Q: What is the target, and where does the binder sit?

A: The target is a thioesterase domain-containing protein from Erythrobacteraceae, possibly just one domain of it. The site combines a strand bearing hydrophobic and acidic side chains, a neighbouring helix and the N-terminal loop.

Q: The target sequence is: MSDPRFHPPAGGLVPHMGITLADEGEGWLEAKMVIEQHHLRSGANALHAASMIALADSVCGFAAGQVLPEGAKGYTTIELKSNFLGTASEGTLIGRADADHLGRTTQVWSSIVTHQETGRKLALFRCTQMILY

The starting design, a helical minibinder of 79 residues, is: MSPEERRERIVEEARRKLRAARRNDPRMVDWVVEKAEEIIRKHPGWSLDIIVQLLALKMKRVGRIAAKALRELAEALRQ

The two are predicted to dock like this:
Amino acid sequence: MSDPRFHPPAGGLVPHMGITLADEGEGWLEAKMVIEQHHLRSGANALHAASMIALADSVCGFAAGQVLPEGAKGYTTIELKSNFLGTASEGTLIGRADADHLGRTTQVWSSIVTHQETGRKLALFRCTQMILY
Amino acid sequence: MSPEERRERIVEEARRKLRAARRNDPRMVDWVVEKAEEIIRKHPGWSLDIIVQLLALKMKRVGRIAAKALRELAEALRQ
């Protein structure tokens, strides 16, 4: 049996949600998440809205981190908004992040969460990152 | 794990993936290692898995850009 002193809890939200990166390019990033039971609303055959936020927020955060201005020490999300347009109970979610504004003190990122198998938009997402110096 | 130990493990994992995937130009290996070290320095909180995934995507895109550039040059040189 593993000794807890030498195997601290692994994790964080990204691996817990099963979020992985799918593709990248200039000014954008894609991540994916295979839908599993713990992503669904309790007692319903539909995604919990927060599961889609977790994917969208994560892909935007990784995207922002790749294009920090010179001298930045970090960044943090100070605002987000999402609109939920549909749902799914199985398959794969794709979260695509695109840069809207890359300033010295703030960045704005948008994400669309799409159901890979059907092509349907399931959520719109936008966030603001405050750049820390 | 200390930040230095985490950095060393991430660099080691990146090298392992490069060797496992393809036999690469030594200059490309150096470039990937330099990029890995830059990402680690700028993002001490990012996991090894994410950093390695991102590096793999960047290498794939570099290959696509190089192939595209060569095709465009060949077209421009045709009579």

What kind of evidence describes this pair?

A: All the structures and outcomes here are computed predictions, with no experimental check behind them.

Q: What does R64K do, in the binder's fourth helix?

A: It is predicted to be neutral, so Arg64 stays. The arginine forms a salt bridge with target Asp23, whereas lysine finds no lasting partner and the binder shifts position. That bridge seems dispensable here.

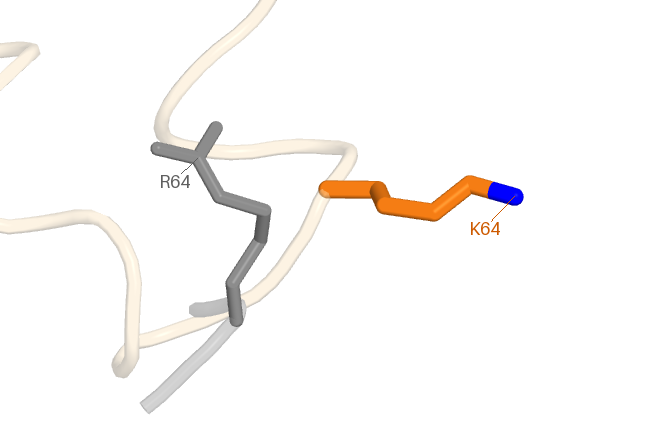
R64K is shown with the old binder laid onto the new pose; close-ups have the old side chain in gray, the new in orange and any target residues in blue. Throughout, dashed lines are the polar contacts of just the one model drawn; the text goes by what most predictions agree on, which may be fewer bonds.

Q: What about L57N, in the third helix?

A: This mutant is predicted to impair binding. Binder Leu57 lies against the target strand from Leu21 through Ala22 and Asp23 to Glu24, and with asparagine the binder cannot be placed reliably. A polar amide probably suits this packed spot poorly.

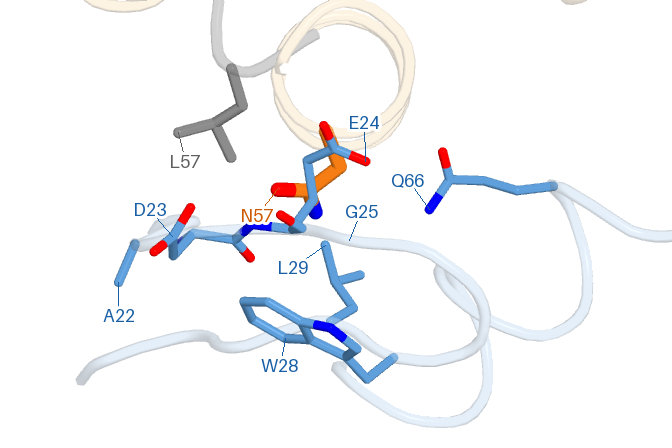
L57N is laid onto the earlier design's pose, near target Ala22, Asp23, Glu24 and Leu29.

Q: And L57V, at the same position?

A: The modelled interaction gets stronger, making this the best design so far. Valine covers the same stretch of strand, while binder Lys58 and Lys60 gain salt bridges to target Glu24 and Asp23, respectively. Binder Ile50 loses touch with target Leu21. The shorter hydrophobic side chain may let nearby charges pair more easily.

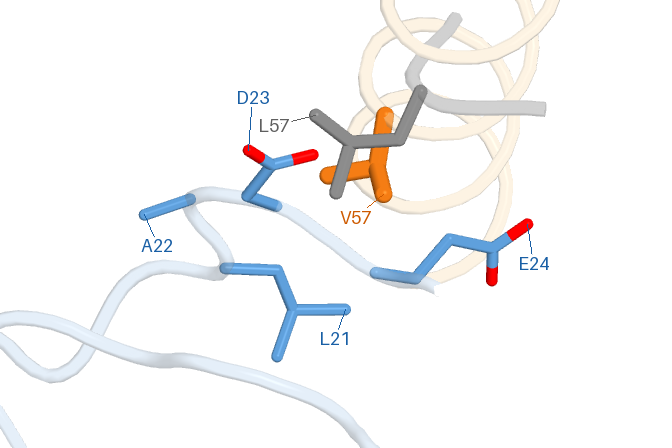
L57V is shown with target Leu21, Ala22, Asp23 and Glu24.

Q: How does V57R fare?

A: It is predicted to be severely damaging. Valine's fit against the target strand gives way to an uncertain binding arrangement. Despite the acidic residues nearby, arginine is probably too long and polar for this position.

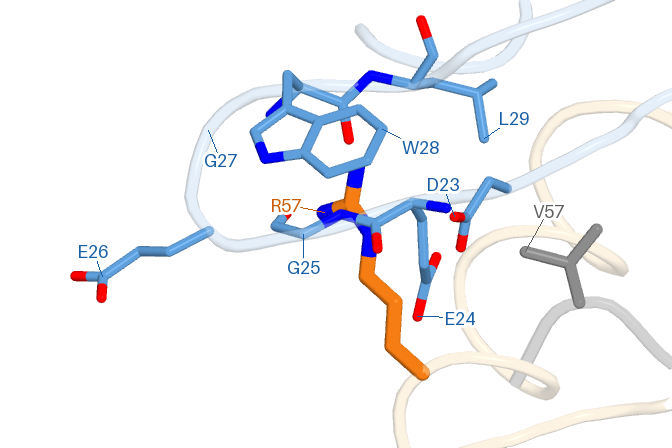
V57R is laid onto the earlier design's pose, beside target residues Asp23 through Leu29.

Q: What happens with M1Y, at the binder's N-terminus?

A: The modelled interaction gets much weaker. Binder Met1 only grazes target His7, yet with tyrosine no dependable pose emerges. So faint a contact does not explain the loss.

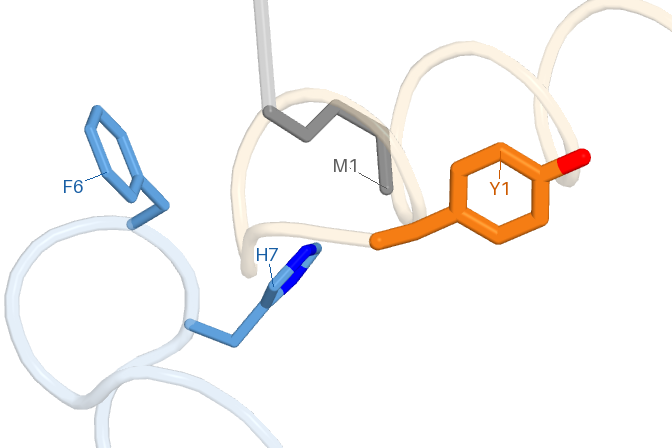
M1Y is laid onto the earlier design's pose, with target Phe6 and His7.

Q: What about R6Y+H43N, in the first helix and the loop after the second?

A: The pair is predicted to be beneficial, and both edits join the best design so far. Binder Arg6 has no stable partner, while Tyr6 brushes target Pro8. Asn43, like the histidine it replaces, rests on target Gly65 and hydrogen bonds to its backbone. Next door, binder Lys42 gains packing and a backbone hydrogen bond with target Leu68. Neither edit can be credited alone.

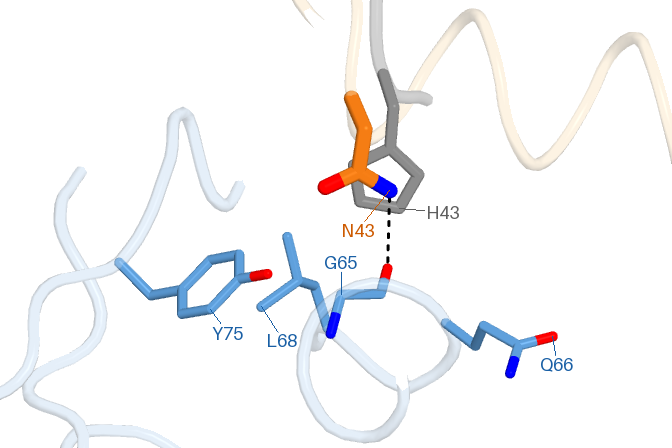
H43N is shown with target Gly65, Gln66, Leu68 and Tyr75.

Q: What does K58S do, in the third helix?

A: It is predicted to be deleterious. Binder Lys58 makes a salt bridge with target Glu24 and a hydrogen bond with target Gln66; serine only hydrogen bonds to Glu24. Binder Lys42 also lets go of target Leu68, although binder Pro44 meets target Arg5. Lysine's reach and charge probably help it span the target's strand and helix.

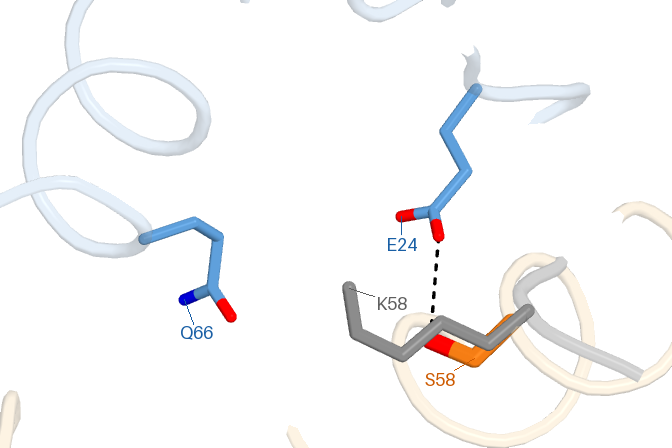
K58S is shown with target Glu24 and Gln66.

Q: And K60N+R61M, where the third helix runs into a loop?

A: Together they are predicted to impair binding. Binder Lys60 lies against target Asp23 and hydrogen bonds to the Ala22 backbone, but asparagine merely skims Asp23. Binder Arg61 forms salt bridges with target Glu24 and Glu26, while methionine holds no contact. Removing positive charge beside this acidic stretch is a likely cause, though each edit's share is unknown.

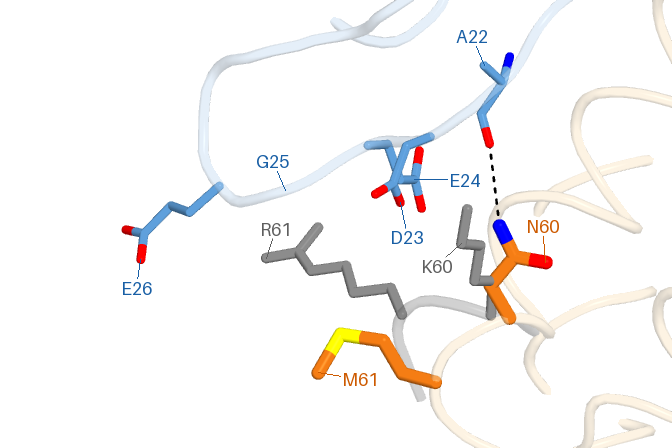
K60N+R61M is shown with target residues Ala22 through Glu26.

Q: How does M1H+K58Y compare with the best design so far?

A: It is predicted to be highly deleterious. Histidine loses Met1's light contacts with the target's N-terminal loop. Tyr58 keeps the hydrogen bond to target Gln66 but trades the Glu24 salt bridge for packing, and binder Tyr6 picks up target His7. The lost charge may matter, but M1Y suggests that the N-terminal edit could also contribute.

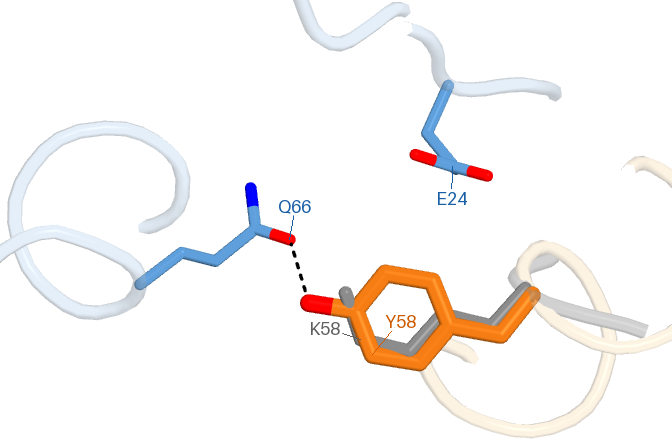
K58Y is shown with target Glu24 and Gln66.

Q: What if V57L restores the starting leucine?

A: The modelled interaction weakens, so valine stays. Leucine touches the same target residues, and binder Lys58 gains packing against target Glu24. However, binder Lys60 loses target Ala22 and Asp23, and binder Arg64 loses its bridge to Asp23. This again suggests that extra bulk here hampers the neighbours.

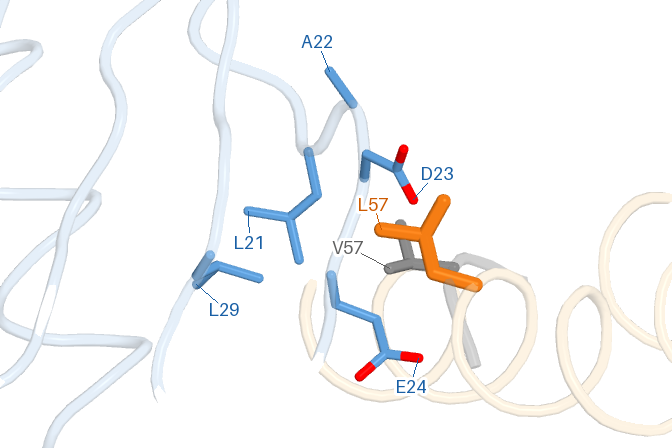
V57L is shown with target Leu21 through Glu24, and Leu29.

Q: What about R7A+Q53M, in the first and third helices?

A: This mutant is predicted to be damaging. Binder position 7 has no persistent target contact either way. Met53 preserves glutamine's packing against target Thr20 and Leu21 but cannot make its hydrogen bond to the Leu21 backbone, and binder Lys42 loses target Leu68. The missing amide is a plausible cause, though the pairing leaves that open.

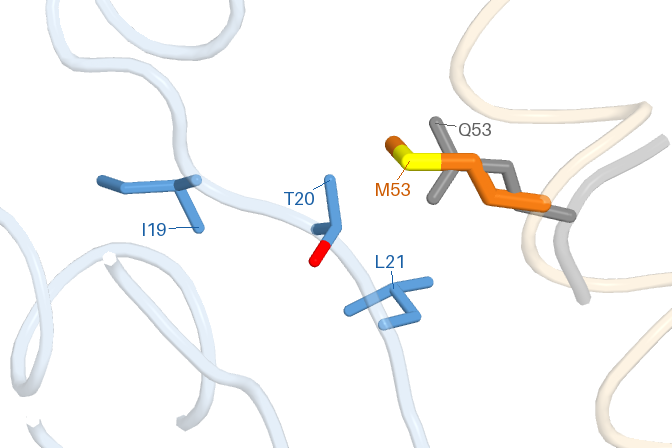
Q53M is shown with target Ile19, Thr20 and Leu21.

Q: And R61H, in the loop after the third helix?

A: Histidine there is predicted to impair binding. It hydrogen bonds to target Asp23, replacing arginine's salt bridges to Glu24 and Glu26. The binder shifts, its Lys42 leaving target Leu68 and its Arg64 no longer pairing with Asp23. A shorter, mostly uncharged side chain seems a poorer match for this acidic patch.

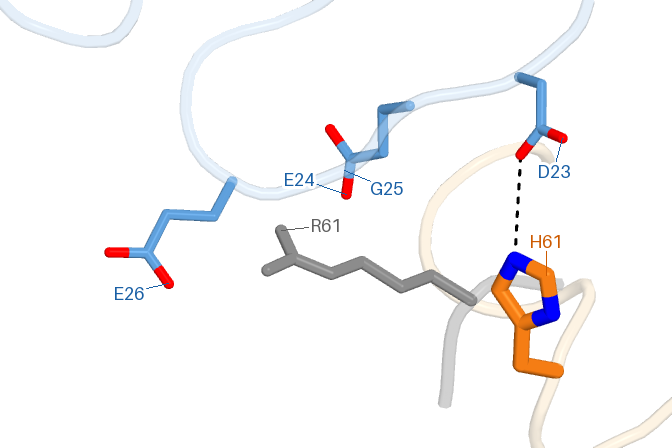
R61H is shown with target Asp23, Glu24, Gly25 and Glu26.

Q: What does V57A do?

A: It is predicted to be strongly damaging, and the binder's placement becomes uncertain. Alanine's methyl group is probably too small to reproduce valine's packing along target Leu21 to Glu24.

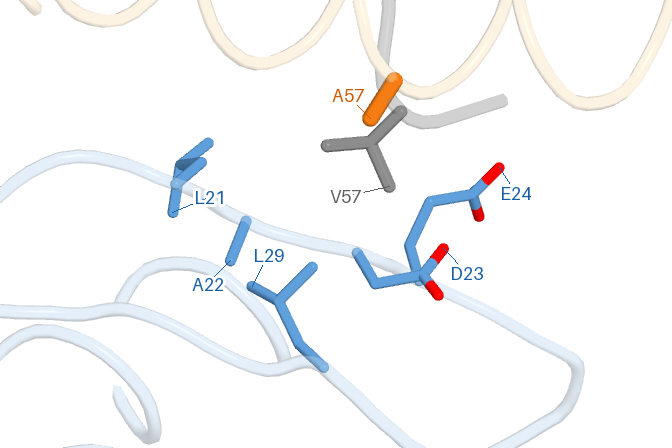
V57A is laid onto the earlier design's pose, with target Leu21 through Glu24, and Leu29.

Q: How about A14I, in the first helix?

A: It is predicted to be advantageous, giving a new best design so far. Neither alanine nor isoleucine steadily touches the target. Elsewhere, binder Arg61 gains a salt bridge to target Asp23, and binder Arg71 a hydrogen bond to the backbone of target Leu21. Binder Lys42 moves from target Leu68 to the Gln66 backbone, and binder Lys60 loses its packing against Asp23. The larger side chain may act indirectly, by adjusting how the binder's helices fit together.

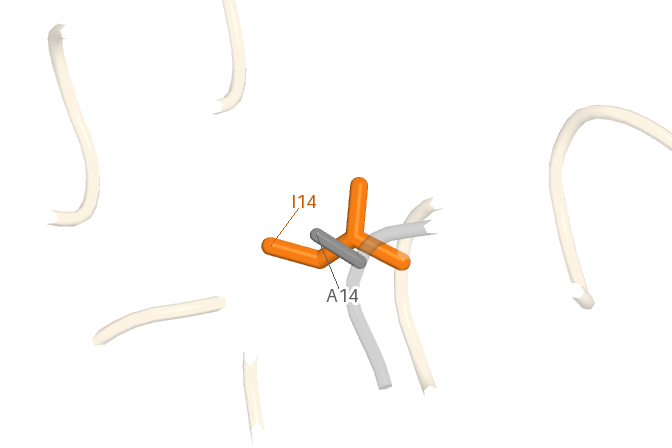
A14I is shown with the old binder laid onto the new pose.

Q: What happens with P3A, early in the first helix?

A: The edit is predicted to be tolerated, with no clear gain, so Pro3 remains. Both side chains rest against target Phe6, which apparently accepts either small nonpolar partner.

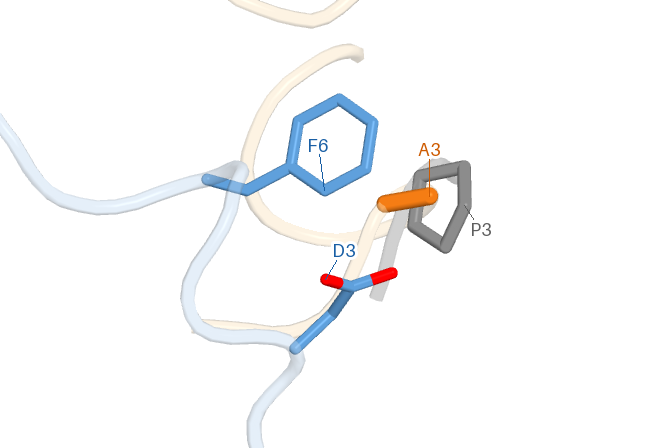
P3A is shown with target Asp3 and Phe6.

Q: And I10L, in the same helix?

A: Predicted binding is essentially unchanged, and Ile10 is kept. Neither isomer engages the target consistently. Binder Lys42 loses its hydrogen bond to the backbone of target Gln66, seemingly at little cost.

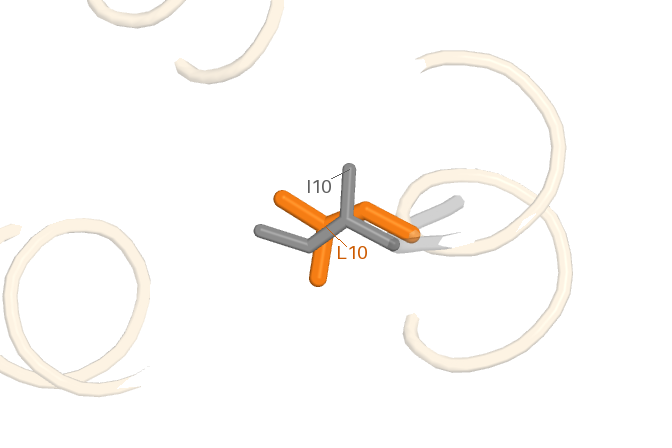
I10L is shown in close-up.

Q: Which design is best overall?

A: The one carrying R6Y+A14I+H43N+L57V, which is predicted to bind far better than the starting design and has a confidently modelled interface. Its sequence is: MSPEEYRERIVEEIRRKLRAARRNDPRMVDWVVEKAEEIIRKNPGWSLDIIVQLLAVKMKRVGRIAAKALRELAEALRQ

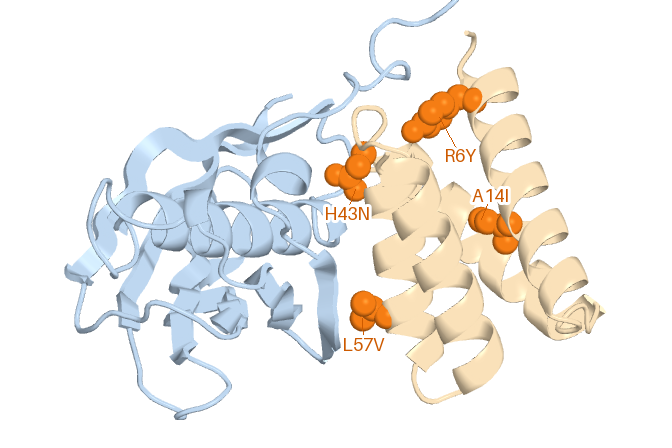
The whole final complex is shown with the target in pale blue, the binder in pale orange and the side chains that differ from the start as orange spheres.

Q: What does this target want from a binder?

A: The predictions favor a helix laid along the target strand from Thr20 to Glu24, with a compact hydrophobic side chain at binder position 57. Valine does best there, ahead of leucine, while alanine, asparagine and arginine all leave the pose in doubt. Around it, they favor long, positively charged binder residues facing target Asp23 and Glu24: Lys58, Arg61 and, less certainly, Lys60.

Binder Gln53 and Asn43 offer amides to the target backbone at Leu21 and Gly65. Binder Trp46, Ile50 and Leu54 supply hydrophobic packing around target Phe62 and Leu21, though no mutant probes them. Away from the interface, the predictions prefer isoleucine to alanine at binder position 14. They argue against removing positive charge at binder positions 58 and 61, and against tyrosine in place of Met1, even though its contacts give no reason why.